How does a binder grip a site where a little nonpolar surface sits among charged and polar groups? The target, an HMA domain-containing protein from the Parcubacteria group, offers isoleucine, alanine and cysteine side chains alongside acids, lysines and a threonine-bearing loop. Covering nonpolar atoms generally pays, while taking water away from a charge has a cost.

Target sequence: MNTINFKLDGLSCEACIKIATGCIEEIPGVKEIKIDLATGQAEVVSAAEINLDMIRRSLADTTYKITN

Starting minibinder, 86 residues: MSRLLRHVLLALADELPEPQRRRVVRLVERAAERELSDEEVERLAREIGEVFREAGRREAVDAVAEHGPDEPLVKRAVAIIREEVA

A model of the two together, with the target as the first chain:
Amino acid sequence: MNTINFKLDGLSCEACIKIATGCIEEIPGVKEIKIDLATGQAEVVSAAEINLDMIRRSLADTTYKITN
Amino acid sequence: MSRLLRHVLLALADELPEPQRRRVVRLVERAAERELSDEEVERLAREIGEVFREAGRREAVDAVAEHGPDEPLVKRAVAIIREEVA
């Protein structure tokens, strides 16, 4: 299992978290996603190697941005 | 139905109290079984919007309209839901 941590900006409500979660889940191999609304901290666990560019692309149609 | 639109509509449904949440989830999942024309998406959005109006819940709809995905059909659907709540 591989784990990647990052921060998301643009999250204003629980619905936004669920939208972001759905988008990231489409990346092949993703197993778990945890997003904290208050801090924007996110953790993705996957069976495959994934990177921030893949996550960024999964969110390209949204206003949610990675701020590392 | 597009995957992005499905994610958006289900995310909105989770902001509703029961039984309104269940009603919207059923509508979305049933619609997701097939491809929808733009007109069918608009009708679905109006039905969902009526449920949001009934529940008196607009904060999530406003948030998604302002901060949600930029995909044109998604934006259209959310705009229709927002208008129904108003």

Every structure and every change in binding here is computed, and none is measured.

On the binder's first helix, R3 and H7 meet target E26, with H7 also hydrogen-bonding to the backbone of target G22. Binder L4 rests on target D61, V8 and A11 cover target I19, and D14 pairs with target K18. Farther along, binder A63, V64, H67 and P69 reach target S12, C13, I19, T62 and T63. Each design is compared with the baseline, the best design so far.

Evaluate the binder swaps A11V+E15F: better binder, worse binder, or equivalent?

Result: Equivalent, by prediction, so neither is kept. In helix 1, valine touches target A15, K18 and I19 just as alanine does, and phenylalanine turns a glancing contact into packing against target E14, A15 and K18. However, binder D14 loses its salt bridge and H7 its hydrogen bond to target G22, so gains and losses may cancel.

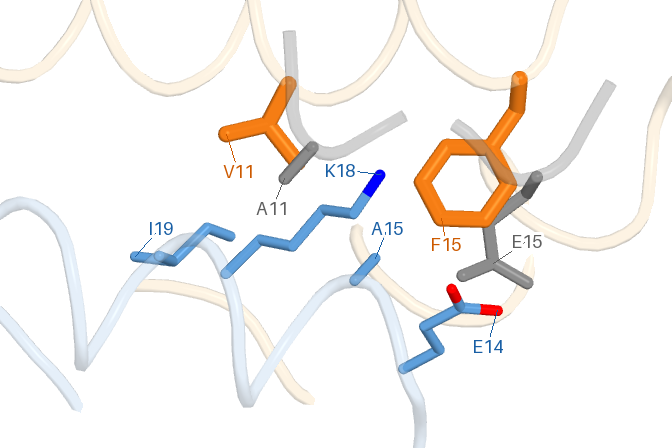
A11V+E15F beside target E14, A15, K18 and I19, with old side chains gray, new ones orange and target residues blue. Throughout, dashed lines are the polar contacts of just the one model drawn; the description keeps to bonds found in a majority of the models.

Would the A11F+H67N variant outcompete the baseline for the target?

Result: No, it is predicted to lose badly, and the baseline stands. Binder A11 normally nestles against the target helix, while loop residue H67 meets target S12 and T63. The variant cannot be placed reliably. A ring may be too bulky at position 11, but either swap could be responsible.

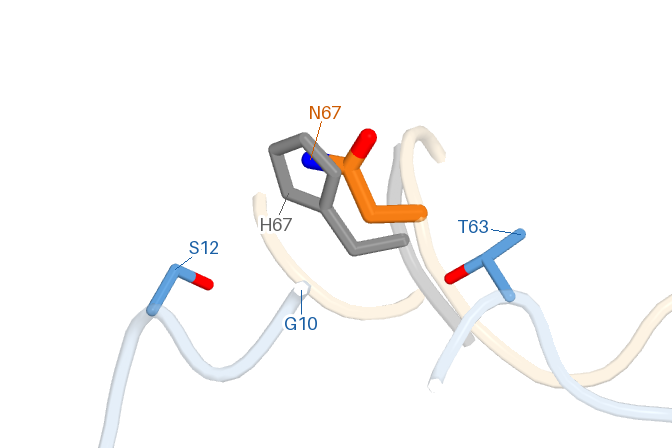
H67N near target G10, S12 and T63, with the variant laid onto the earlier pose.

If the baseline acquires D14E, which direction does binding move?

Result: Probably nowhere; the prediction stays flat, and aspartate remains. The longer acid on helix 1 still touches target K18 but gives up the salt bridge, suggesting that this ion pair contributes little.

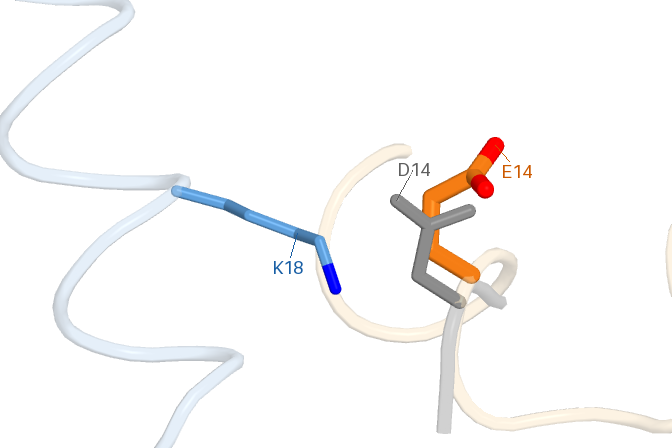
Binder D14E beside target K18.

True or false: relative to the baseline, V41I would favor binding.

Result: False; modelled binding is about the same, and the swap is dropped. Neither side chain at this helix 3 position has a lasting contact with the target.

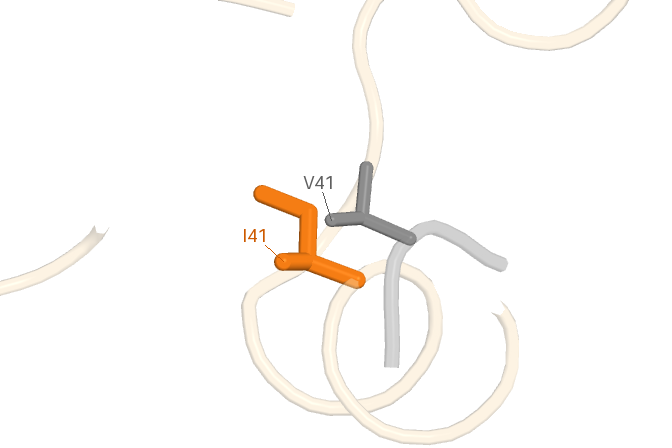
V41I, with no target residue close enough to draw.

How does A63N rate: better, worse or equivalent?

Result: Equivalent in predicted binding, so alanine stays. Both residues lean from helix 4 onto target C13, and the amide adds no hydrogen bond across the interface. Binder A11 and V64 lose touch with target I19, without an evident net penalty.

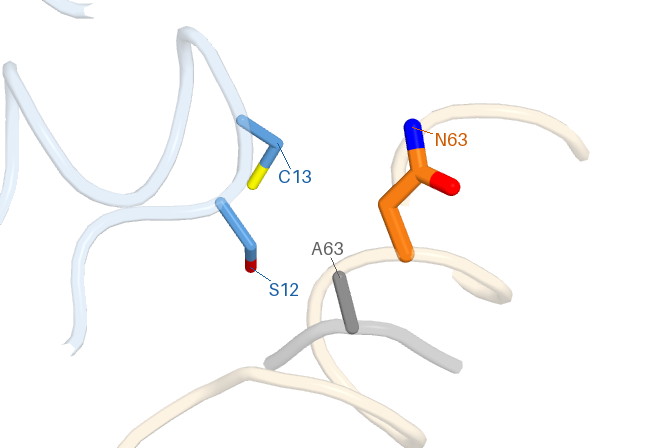
A63N beside target S12 and C13.

Would a design carrying D70K outcompete the baseline?

Result: Yes, it is predicted to, and it becomes the baseline. The aspartate in this binder loop only grazes target D61. Lysine lies against target D61, T62 and T63, and two backbone-to-backbone hydrogen bonds form, from binder K70 to target D61 and from binder G68 to target T63. Removing repulsion between two acids plausibly lets the loops close together. That appears to outweigh both the nearby positive charge of target K65 and the lost contact between binder P69 and target I19.

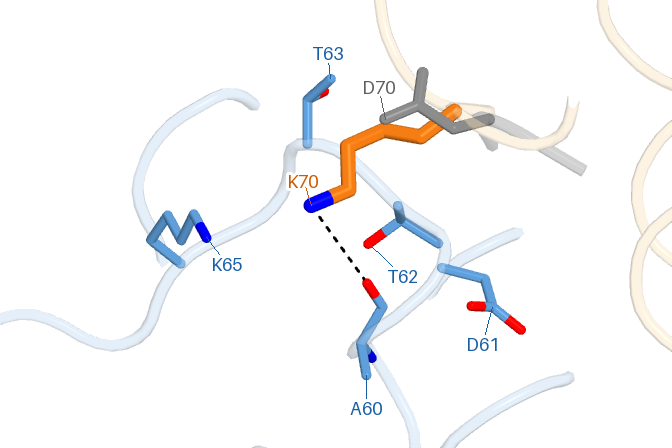
D70K with target A60, D61, T62, T63 and K65.

Suppose the baseline takes on A31G+E71L. Which way does binding go?

Result: Upward, by prediction, and both swaps carry forward. In the binder loop, leucine replaces a negative charge near target D61 and packs against that residue. Position 31, in helix 2, makes no stable target contact either way. Relief of repulsion is the likelier explanation, although the swaps are not tested separately.

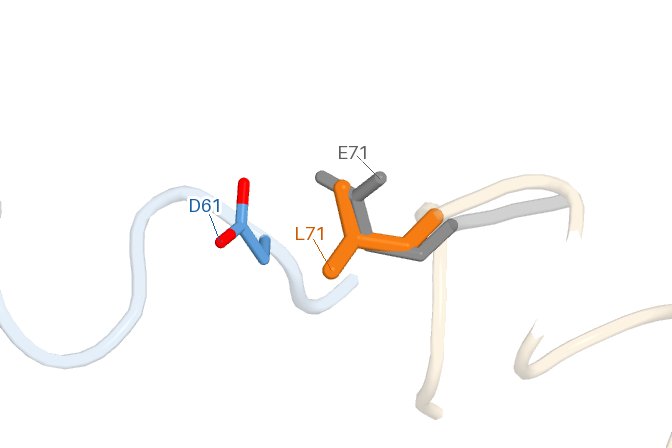
E71L beside target D61.

True or false: V64F would improve on the baseline.

Result: False; it is expected to weaken binding, so valine stays. On helix 4, valine touches target I19, whereas the ring meets target A15 instead. Binder L4 gains target T62, but binder A11 loses target A15, A63 loses target C13, and G68 loses a hydrogen bond to target T63. The extra bulk seems to shift the fit.

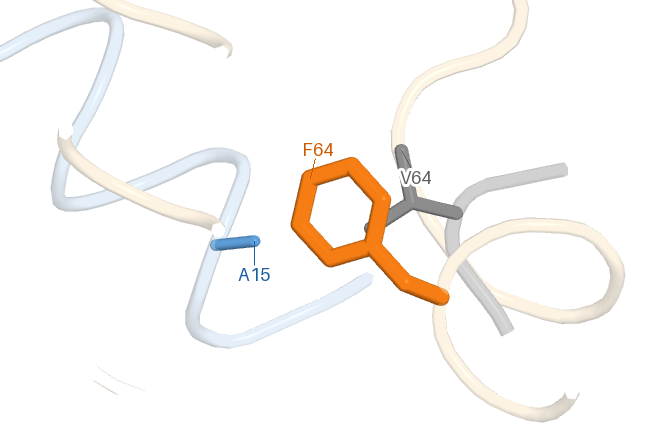
V64F near target A15, with the old binder laid onto the new pose.

Evaluate G56R+V74A: is this a better, worse or equivalent binder?

Result: Better, as computed, and this is the new baseline. Binder position 56 lies in a loop and 74 in helix 5, and neither engages the target consistently before or after. The contacts do not explain the gain, and neither swap can be credited alone.

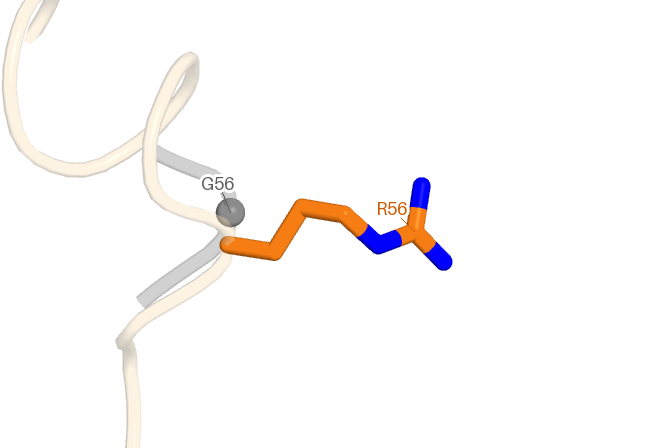
G56R, with no target residue within drawing range.

Would H7Y+A11L beat the baseline in a contest for the target?

Result: No, it is predicted to fall far behind and is discarded. In helix 1, H7 fits against target G22, C23 and E26, hydrogen-bonding to the G22 backbone and to E26, while A11 sits against target A15, K18 and I19. With both enlarged, no dependable bound arrangement emerges. Crowding and lost hydrogen bonds are reasonable suspects, though each swap's share is unknown.

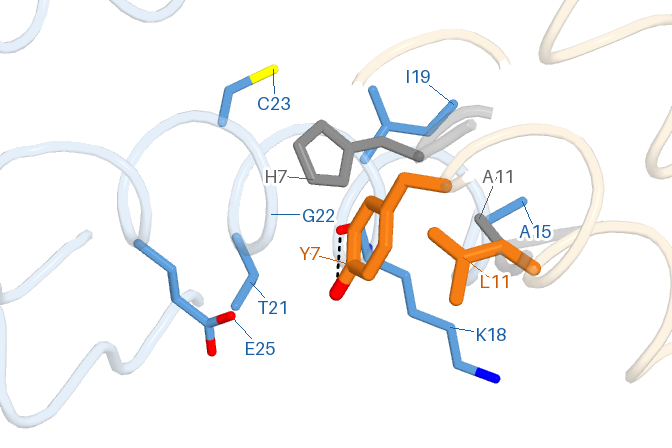
H7Y+A11L with target A15, K18, I19, T21, G22, C23 and E25.

Where does binding move if the baseline acquires H7F+K70D?

Result: Sharply downward in the prediction, so neither swap survives. The modelled complex is too uncertain to read. Phenylalanine cannot make histidine's side-chain hydrogen bonds to target G22 and E26, and aspartate returns an acid to the loop facing target D61. The earlier D70K result suggests that the reversal hurts, but the cost of H7F alone is unresolved.

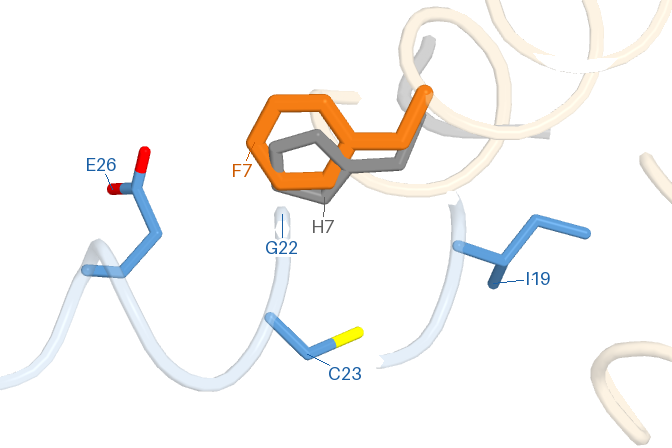
H7F with target I19, G22, C23 and E26.

True or false: the binder swaps A60S+K70E would favor binding over the baseline.

Result: False; they strongly disfavor predicted binding, and the baseline holds. Binder A60, in helix 4, has no regular target partner, whereas K70 lies along target D61, T62 and T63. The variant finds no convincing placement. An acid at 70 again looks unsuitable, though a contribution from serine cannot be excluded.

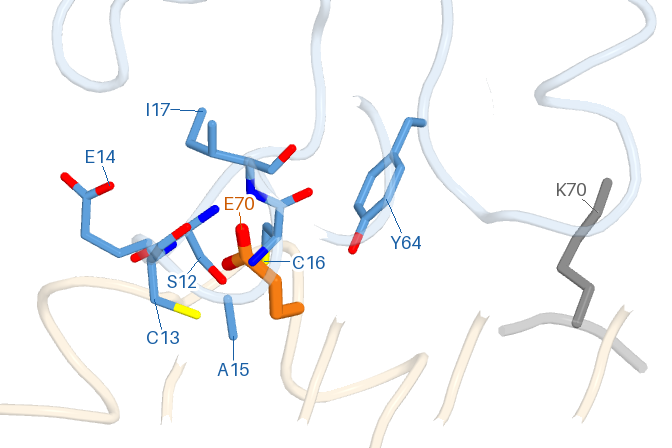
K70E with target S12, C13, E14, A15, C16, I17 and Y64, with the variant laid onto the earlier pose.

Does F52H make a better binder, a worse one or an equivalent one?

Result: A better one, by prediction, and the swap joins the baseline. Neither ring at this helix 3 position holds a contact with the target, so direct contacts leave the improvement unexplained.

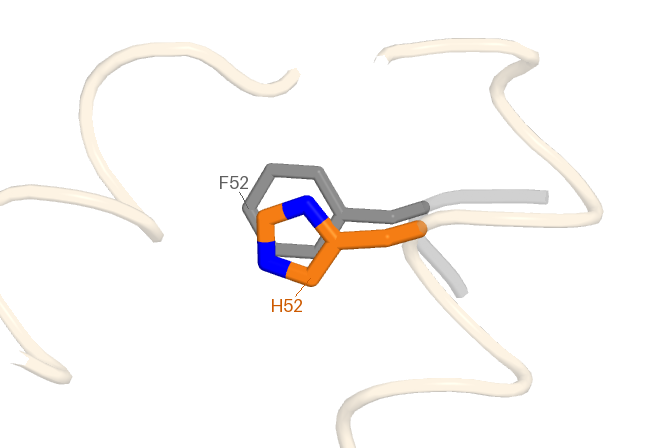
F52H, with no target residue near enough to show.

Would the L4F variant win the target from the baseline?

Result: No, it is expected to lose, and leucine stays. From helix 1, leucine touches target D61 and T62, and phenylalanine extends this to target I19 and C23. Binder A11 and E15 gain packing and a salt bridge, respectively, with target K18, and binder L71 gains a backbone hydrogen bond to target D61. Binder H67, however, loses its backbone hydrogen bond to target Y64. Perhaps the ring unsettles the loop; a longer list of contacts need not mean a better fit.

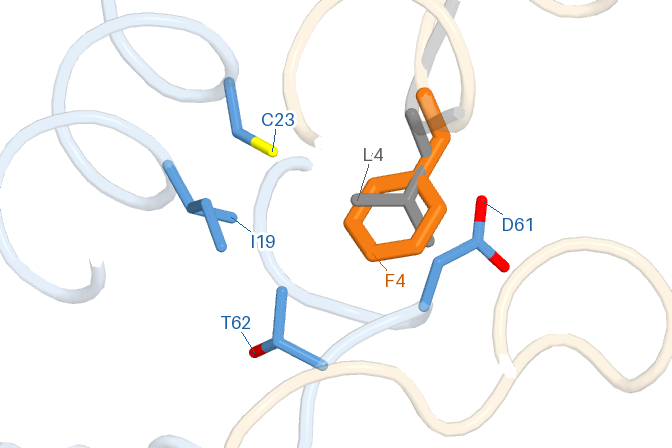
L4F with target I19, C23, D61 and T62.

Imagine adding R3Y to the baseline. Which direction does binding take?

Result: Downward, as modelled, so arginine remains. Both helix 1 side chains rest on target E26, but tyrosine lacks the positive charge that complements this acid. Binder H7 also loses contact with target C23. Either change could contribute.

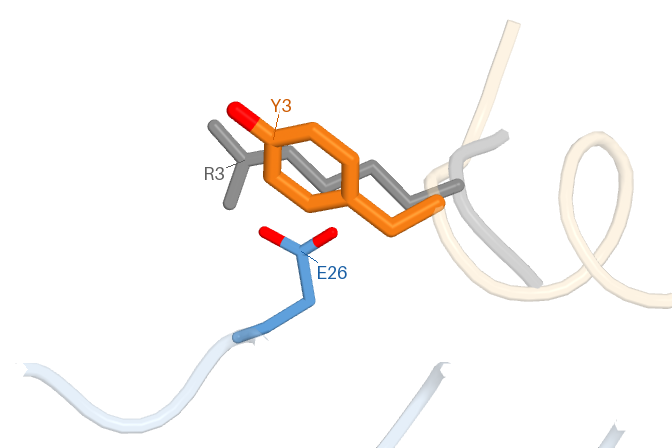
R3Y beside target E26.

True or false: relative to the baseline, L71Y would strengthen binding.

Result: False; predicted binding weakens, and leucine is retained. Tyrosine keeps the loop's packing against target D61 and even adds a backbone-to-backbone hydrogen bond with it. These contacts do not account for the decline.

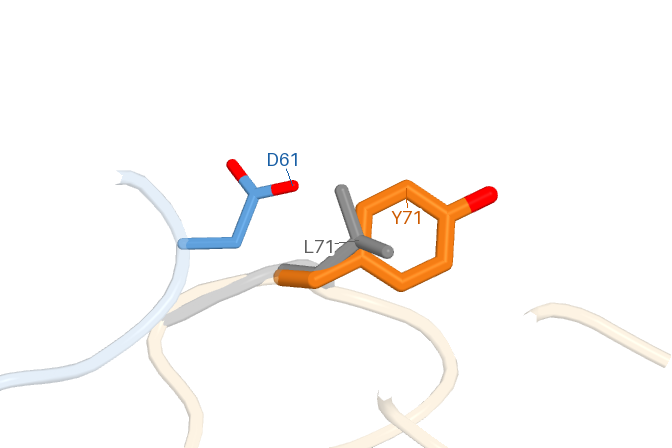
L71Y beside target D61.

The best design overall carries A31G+F52H+G56R+D70K+E71L+V74A. It is predicted to bind far better than the start, and its interface is modelled with confidence.

Final sequence: MSRLLRHVLLALADELPEPQRRRVVRLVERGAERELSDEEVERLAREIGEVHREARRREAVDAVAEHGPKLPLAKRAVAIIREEVA

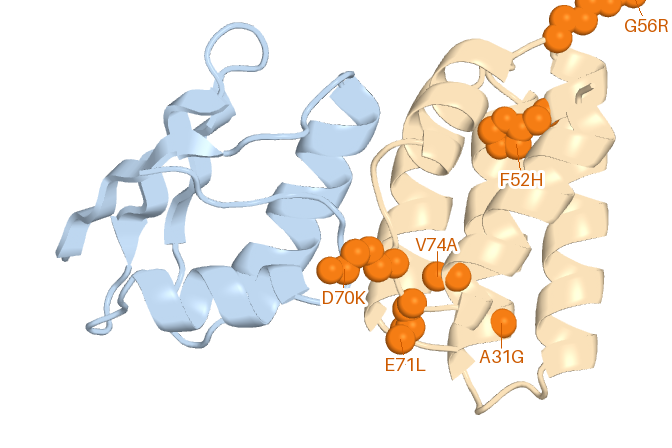
The final complex, with the target pale blue, the binder pale orange and side chains that differ from the start as orange spheres.

So what does this target want? Along binder helix 1, the predictions favor arginine at 3 beside target E26, leucine at 4, a hydrogen-bonding histidine at 7 and a small residue at 11, although the evidence for 7 and 11 comes from paired swaps. Valines at binder positions 8 and 64 cover target I19, while the salt bridge from position 14 appears dispensable.

Opposite target D61 through Y64, the predictions favor a binder loop that makes backbone hydrogen bonds through H67, G68 and K70, with lysine at 70 and probably leucine at 71 in place of acids. Binder H52 and the R56 and A74 pair are also favored, for reasons the contacts do not reveal. They argue against negative charge near target D61, and against aromatic replacements at binder positions 3, 4, 64 and 71, even where a ring adds contacts.